# Mutating a nanobody against an HPF/RaiA family protein

The target was an HPF/RaiA family ribosome-associated protein from Comamonadaceae.

Target sequence: MQVIFESRHPQGGALREEALQRVRFVLRRLGAVVPRAKVMFTDINGPRGGVDKHCLLEVKTEKSGVLVISSLASDWRTALDEGLERLVRALTRTLHRQQKPVRGRLVKQDTETL

Starting nanobody, numbered sequentially along the chain: QVKLQQSGGGLVQPGGSLRLSCAASESIPGVNAVGWYRQAPGNQRELVATIFNDGYTKYADSVKGRFTISRDNAKNTVYLQMNNLEPGDTAVYYCNLKRVRRGGELKNYWGQGTQVTVSS

This is the structural model for those sequences.
């Protein structure tokens, strides 16, 4: 799985390696379905503020298009972890729609959502 | 290009209720997040409540259990029901809409602000 990280904010950029490792770990079982993931950190209110750190998670699936999750928290680590949890849930639902048997690889079907 | 028209603020006594509305000029179901921030004098703007594209809702700890965010997709409108208001809720409330453009750029659109005052 290729993981792409972007941040224009220096404090967000300092988390690059941690974010890459966390995404690869959480998505480790989904690499065959998700060849690429993107993480983008943005600060909405500037360097200081309450819940103002935004994490965008974008994954391209082989057959189902792009899935995007946005999350907000007071720090990027929390935003990332919340976003990854929601992303895994959404991906799991999508995979269950595409796969009919317990063997996950027998049938792939197009999905029109998520 | 997205316009956000806010309404519903005002003066209320402690323990009272208000409902804020934010009408968008474009479809809300197609956005990444929509909700409210607030700013009291001398403070930075803080998140109050938001609804994300996947239906997940998030609230500031100070408003949990008292405020409820909801949306009406047919009217392209998001609502904030504010119950059991406290003087600490006094602020200008801003509607915010977040949309990710092609290429991953996050765009923020802000409403004009509405004053909420909680005072005896």
């Amino acid at each position: 799985m290729q993981v792409i990280f972007e941040s224009r904010h220096p404090q967000g950029g300092a988390l690059r390696e941690e974010a890459l490792q966390r995404v690869r770990f959480v998505l480790r079982r989904l690499g065959a379905v998700v060849p690429r993931a993107k993480v983008m950190f943005t600060d909405i209110n500037g360097p200081r503020g309450g819940v103002d750190k935004h994490c965008l998670l974008e994954v391209k699936t082989e057959k189902s298009g792009v899935l995007v999750i946005s999350s907000l928290a007071s720090d990027w680590r929390t935003a990332l972890d919340e976003g990854l949890e929601r992303l895994v849930r959404a991906l799991t639902r999508t995979l269950h729609r595409q796969q009919k048997p317990v063997r996950g690889r027998l049938v792939k079907q197009d999905t029109e959502t998520l | 290009q997205v316009k956000l028209q806010q309404s519903g603020g005002g003066l209320v006594q402690p323990g009272g209720s208000l409902r804020l509305s934010c009408a968008a000029s474009e479809s809300i179901p197609g956005v990444n997040a929509v909700g409210w921030y607030r700013q009291a004098p001398g403070n930075q703007r803080e998140l109050v409540a938001t609804i994300f594209n996947d239906g997940y809702t998030k609230y500031a700890d100070s408003v949990k259990g008292r405020f409820t965010i909801s949306r009406d997709n047919a009217k392209n409108t998001v609502y904030l029901q504010m119950n059991n208001l406290e003087p600490g809720d006094t602020a200008v409330y801003y509607c915010n809409l977040k949309r990710v453009r092609r290429g991953g750029e996050l765009k923020n659109y802000w409403g004009q602000g509405t004053q909420v005052t909680v005072s005896s």

All structures and binding effects here were computed rather than measured, and they could be mistaken.

## CDR2 and the target's strand and helix

The first design combined F52V in CDR2 with G103Y in CDR3. These mutations severely compromised predicted affinity relative to the baseline, the best design so far, which was then the starting nanobody. The binder's Phe52 had rested against target Ser70, Ser71 and Leu72 on a strand and Arg86 on a helix, whereas Gly103 had only grazed target Lys38. Valine may have been too small to span strand and helix, or tyrosine may have crowded the CDR3 loop. The variant could not be placed reliably on the target, and both mutations were discarded.

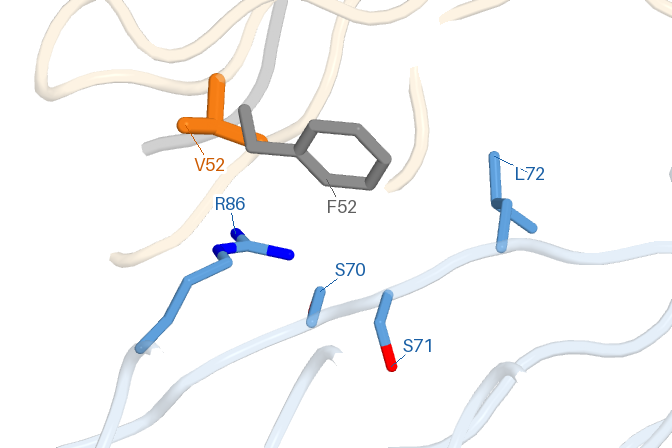
F52V, overlaid on the baseline pose, is shown with target Ser70, Ser71, Leu72 and Arg86, with the old side chain in gray, the new one in orange and target residues in blue. Dashes in these pictures mark polar contacts in a single prediction; some don't hold up in repeat predictions, and the text doesn't count them.

The D54Y/K58E variant, altered twice in CDR2, looked like a far worse binder than the baseline in the prediction. The binder's Asp54 had touched target Ile69 and formed a salt bridge with Arg86. Its Lys58 had formed another with target Glu82, while lying against Leu72 and hydrogen bonding to that residue's backbone. No dependable binding mode emerged, plausibly because tyrosine removed one complementary charge and glutamate reversed the other.

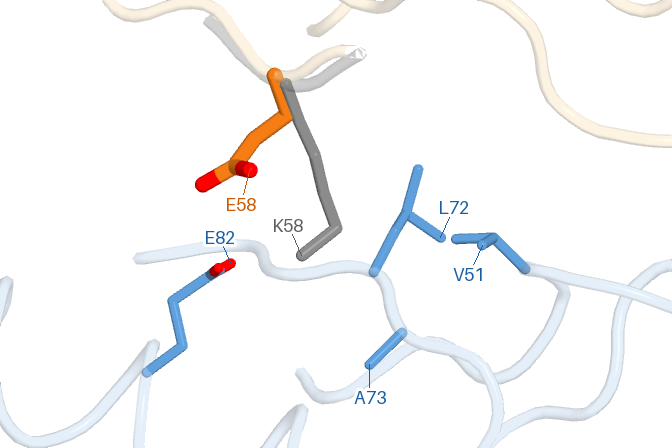
K58E, overlaid on the baseline pose, is shown with target Val51, Leu72, Ala73 and Glu82.

K58L, made alone, was expected to weaken binding greatly. Leucine retained hydrocarbon bulk but lacked the amino group with which lysine had engaged target Glu82 and the Leu72 backbone. The variant's position on the target was uncertain, but this single mutation suggested that a nonpolar side chain could not substitute for lysine's charged tip.

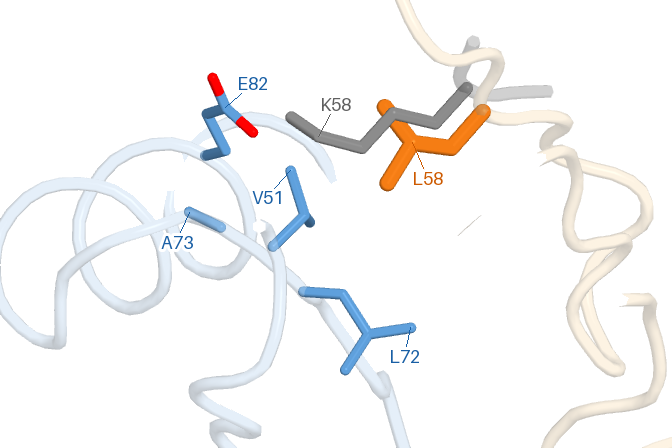
K58L is shown with target Val51, Leu72, Ala73 and Glu82.

Together, D54W and K58R rendered the binder much less potent in the model, again without a trustworthy pose. Arginine preserved the positive charge that had faced target Glu82, although its broad guanidinium group has a different hydrogen-bonding geometry. Tryptophan put a large neutral ring where aspartate had paired with target Arg86. Either could have caused the loss, so the baseline kept both original residues.

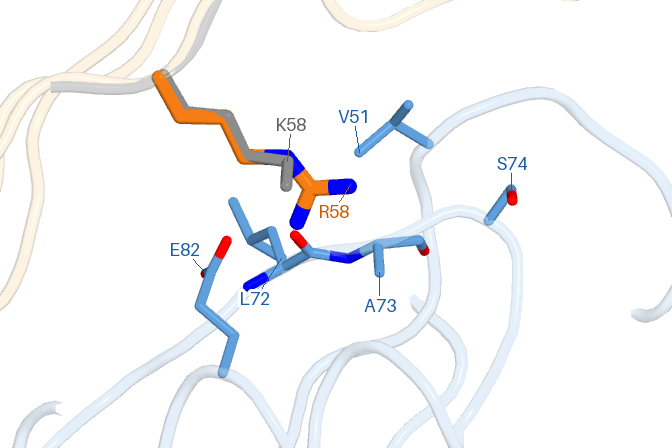
K58R, overlaid on the baseline pose, is shown with target Val51, Leu72, Ala73, Ser74 and Glu82.

## CDR3 and its neighboring loops

The next design paired Y56W in CDR2 with K98Y in CDR3. What it did to predicted binding was essentially nothing. The binder's Trp56 still leaned on target Arg86 but lost the contact and hydrogen bond that tyrosine had made with Glu82. Lys98 had lain against target Ile44 and Leu72, whereas Tyr98 met Ile44 and His54 and hydrogen bonded to Ser70. The pose shifted, loosening the binder's Lys58 from target Leu72 and bringing its Arg45 near the like-charged target Arg48. Gains and losses may have canceled, and the baseline was unchanged.

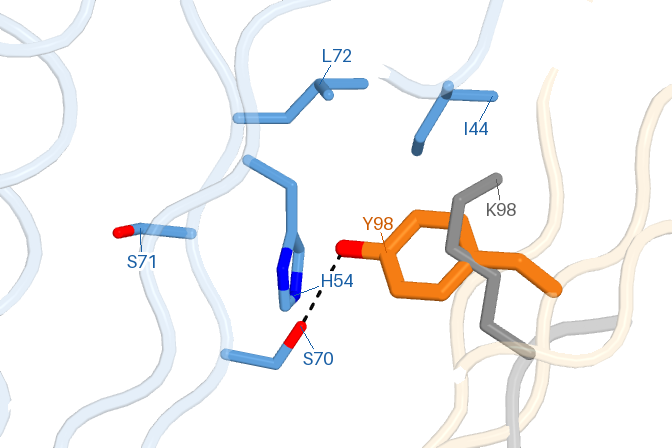
K98Y is shown with target Ile44, His54, Ser70, Ser71 and Leu72.

The D54L and N108Y mutations sharply reduced computed affinity. Leucine might have suited target Ile69, but it could not replace aspartate's salt bridge to Arg86. In CDR3, Asn108 had only brushed target Ile44, and tyrosine added considerable bulk there. Without a reliable model of the complex, the two effects could not be separated, and neither mutation was kept.

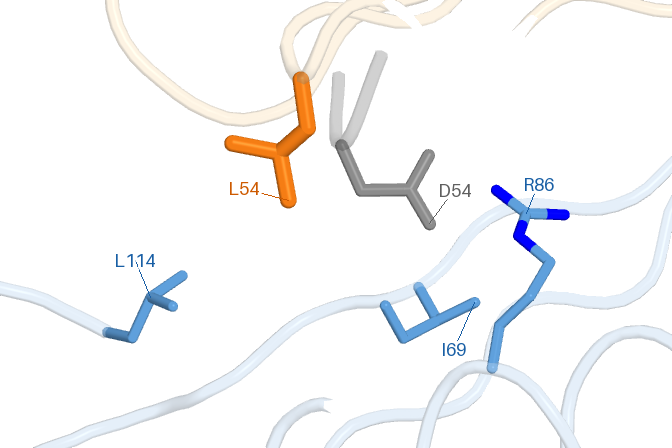
D54L, overlaid on the baseline pose, is shown with target Ile69, Arg86 and Leu114.

With P29T in CDR1 and V100T in CDR3, the variant looked like a better binder than the baseline in the model. Binder position 29 had no persistent target contact before or after, and Thr100 touched target Leu56 more lightly than valine had. Elsewhere, the binder's Asn53 gained a hydrogen bond to the backbone of target Ser70, while Tyr56 lost its hydrogen bond to Glu82 and Lys58 its nonpolar contact with Leu72. These contacts did not clearly explain the gain, although replacing a rigid proline might have let the loops settle differently. This design became the baseline.

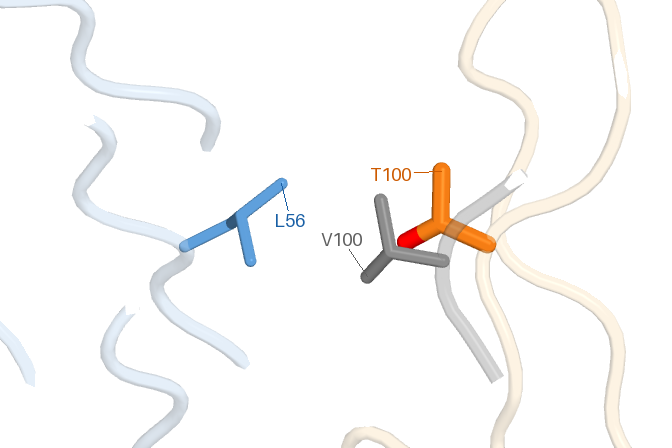
V100T is shown with target Leu56.

K98I was expected to improve binding. Like the lysine before it, the binder's Ile98 sat against target Ile44 and Leu72. Both are hydrophobic strand residues, so isoleucine probably offered a suitable surface without the cost of partly burying a charge. The binder's Asn108 also gained a hydrogen bond to the backbone of target Ile44, while Leu106 drew away from target His54. The improvement could be assigned to this one mutation, which joined the baseline.

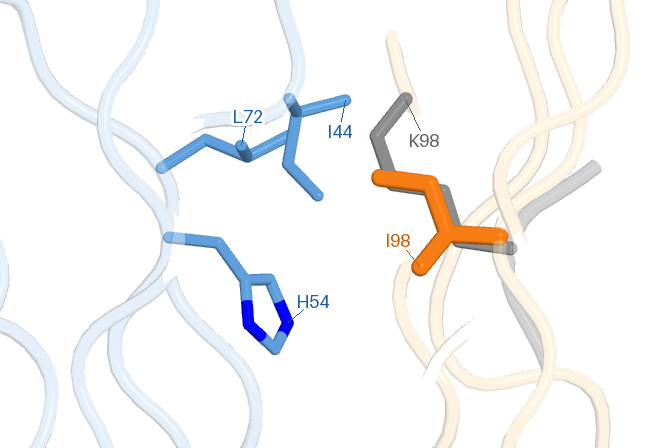
K98I is shown with target Ile44, His54 and Leu72.

A33P in CDR1, combined with I98V, rendered the binder far less potent in the prediction. The shorter Val98 kept contact with target Ile44 but no longer reached Leu72, which Pro33 now pressed against more fully than alanine had. The binder's Tyr56 regained its interactions with target Glu82, but Asn53 lost its hydrogen bond to the Val68 backbone. Valine may have underfilled the site, or proline may have distorted CDR1. The baseline retained Ala33 and Ile98.

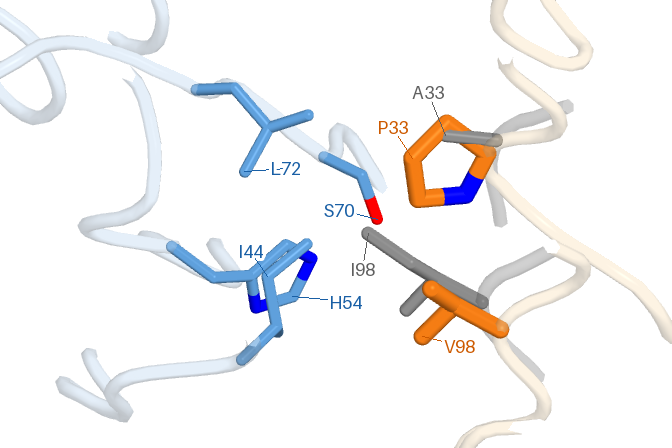
I98V and A33P are shown with target Ile44, His54, Ser70 and Leu72.

## The polar side chains of CDR2

The N53D/D54S variant moved a negative charge one position along CDR2, and its predicted effect was to reduce binding greatly. The binder's Asn53 had hydrogen bonded to the backbone of target Val68, but aspartate, which lacks the amide's donor group, made no lasting contact. Ser54 only skimmed target Arg86, giving up both the salt bridge and the contact with Ile69. Although the binder's Ile98 picked up target His54, the pair was rejected. A charge on the neighboring residue apparently could not do the same job.

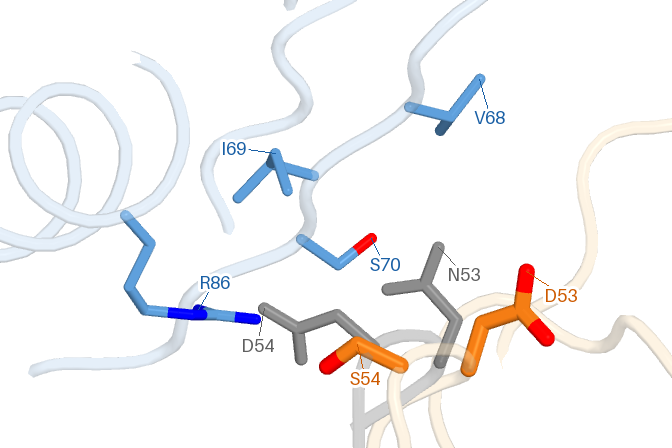
D54S and N53D are shown with target Val68, Ile69, Ser70 and Arg86.

The K58V mutation, with E105R in CDR3, compromised predicted affinity. Val58 made no steady contact, so the binder lost its links from this position to target Glu82 and the Leu72 backbone. Glu105 had been at the fringe of target Arg8, a loop residue, and Arg105 placed a like charge nearby. The pose shifted. Lost attraction and added repulsion could both have contributed, and the baseline stood.

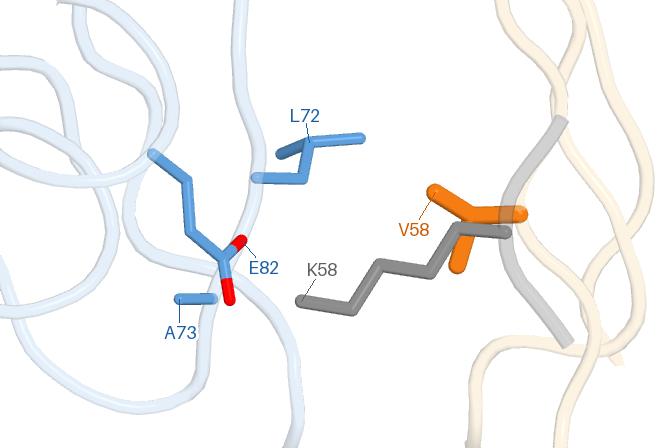
K58V is shown with target Leu72, Ala73 and Glu82.

The K58S/L106I variant also looked like a worse binder than the baseline in the model. Serine was polar but short and uncharged, and it replaced none of lysine's interactions. In CDR3, Leu106 had rested on target Met40, and Ile106 extended that contact to Thr42 and His54. The binder's Ile98 reached target His54 as well, while Asn108 lost its hydrogen bond to the Ile44 backbone. The broader packing seemingly did not make up for the missing polar bonds, and neither mutation was carried forward.

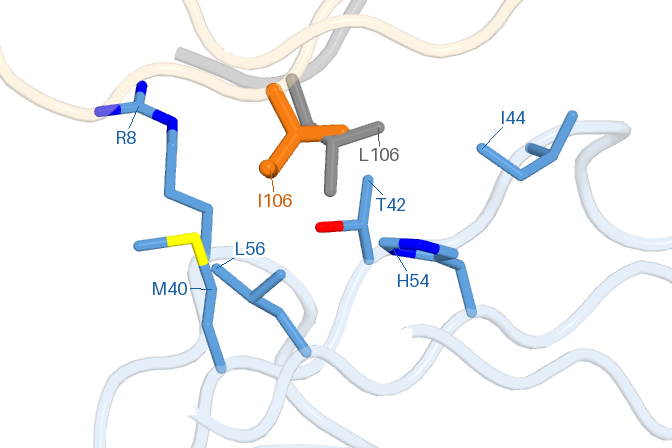
L106I is shown with target Arg8, Met40, Thr42, Ile44, His54 and Leu56.

D54N and I98M together were expected to weaken binding substantially. Asparagine kept aspartate's approximate shape but offered target Arg86 a hydrogen bond in place of a salt bridge. Met98 preserved the contacts with target Ile44 and Leu72 and added His54. The binder's Arg45, Leu47 and Leu106 gained contacts with target Asn45, Asp52 and His54, respectively, while Asn108 lost its backbone partner at Ile44. The added contacts did not rescue the design, perhaps because the charge at position 54 mattered more, although methionine's flexibility could also have carried a cost.

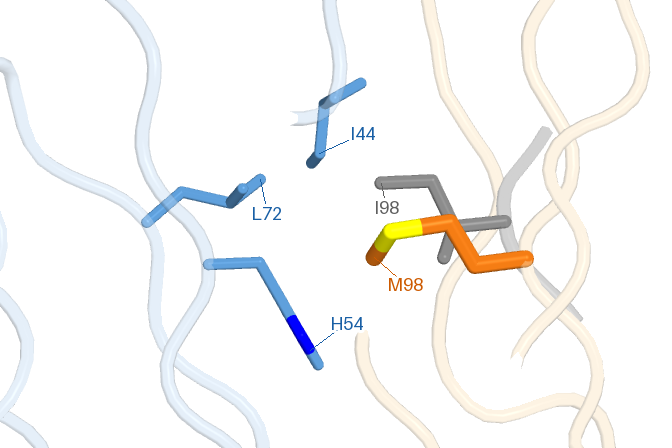
I98M is shown with target Ile44, His54 and Leu72.

D54R, accompanied by G104N in CDR3, rendered the binder much less potent in the calculation. Arg54 lay along target Leu67 and Ile69 and no longer engaged Arg86, whose charge it now shared. Gly104 had made only glancing contact with target Met40, whereas Asn104 formed a backbone hydrogen bond with target Arg8. The broken salt bridge was a likely cause, consistent with the other Asp54 replacements, and the baseline again stayed as it was.

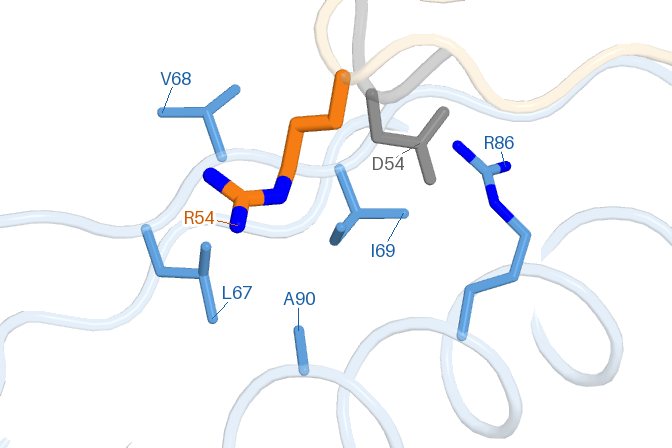
D54R is shown with target Leu67, Val68, Ile69, Arg86 and Ala90.

## The aromatic positions of CDR2

The following design combined N32Y in CDR1 with F52L. Its computed effect on binding was a large reduction, and its placement on the target was unresolved. The binder's Asn32 had hydrogen bonded to target Ser70, which Phe52 also covered along with Ser71, Leu72 and Arg86. Tyrosine may have been too bulky for the first role, and leucine lacked the flat ring that had served the second. Both mutations were dropped.

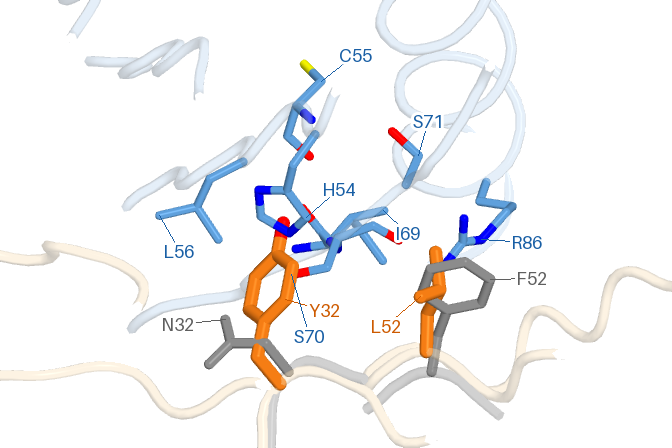
F52L and N32Y, overlaid on the baseline pose, are shown with target His54, Cys55, Leu56, Ile69, Ser70, Ser71 and Arg86.

The Y56H mutation, with N96V in CDR3, boosted predicted affinity. The binder's His56 lay against target Arg86 as tyrosine had, while Val96 lost asparagine's faint contact with target Ile44. The new contacts arose in the binder's framework, where Tyr37 met target Val51 and Arg45 met Pro47 and Val51. The binder's Asn108 gave up its hydrogen bond to the Ile44 backbone. The benefit may have been indirect, through closer seating of the framework, and neither mutation could be credited alone. Both were kept.

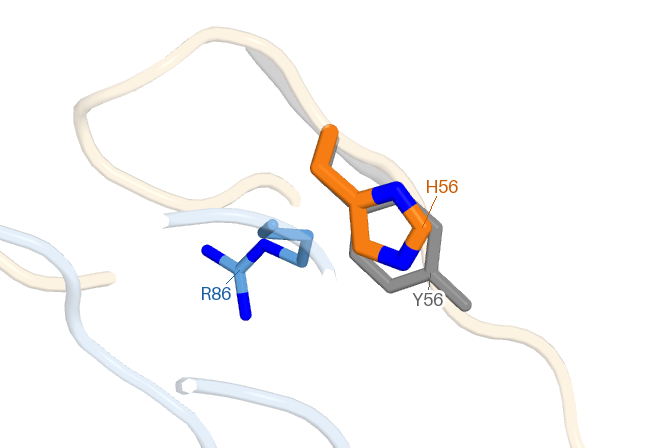
Y56H is shown with target Arg86.

## The assembled interface

That design was the best overall. It carried P29T, Y56H, N96V, K98I and V100T, had a confidently modelled interface and was predicted to bind far better than the starting nanobody.

Final sequence: QVKLQQSGGGLVQPGGSLRLSCAASESITGVNAVGWYRQAPGNQRELVATIFNDGHTKYADSVKGRFTISRDNAKNTVYLQMNNLEPGDTAVYYCVLIRTRRGGELKNYWGQGTQVTVSS

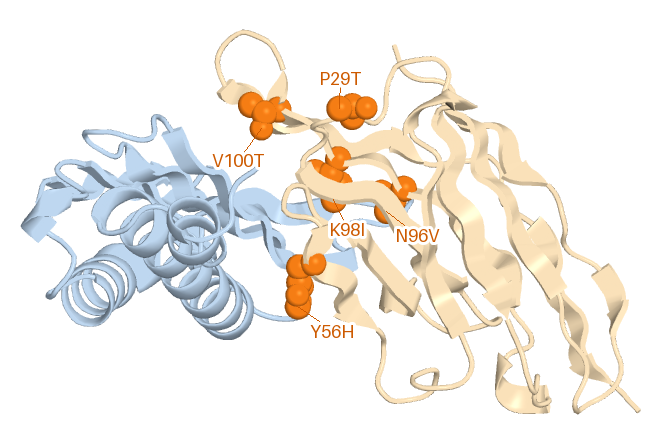
The final complex is shown with the target in pale blue, the binder in pale orange and the side chains that differ from the start as orange spheres.

## What the target wants from a binder

The predictions favored complementary charges facing the target's helix: lysine at binder position 58 for Glu82 and aspartate at 54 for Arg86. Every design replacing either fared worse, although only K58L was tested alone. Rings at binder positions 52 and 56, phenylalanine and histidine in the best design, also lay against target Arg86.

Along the target's strands, the predictions favored isoleucine at binder position 98, against Ile44 and Leu72, the only gain traced to a single mutation. The best design also kept Asn32 and Asn53 as hydrogen-bond partners for target Ser70 and the Val68 and Ser70 backbone. Its Leu106 covered target Thr42 and His54, while framework Tyr37, Arg45 and Trp110 gathered around target Val51.

The predictions argued against removing or reversing either helix-facing charge and, more tentatively, against shrinking binder Phe52 or Ile98 or placing a positive charge near target Arg8. Extra contacts elsewhere did not compensate in any design that gave up one of the two salt bridges.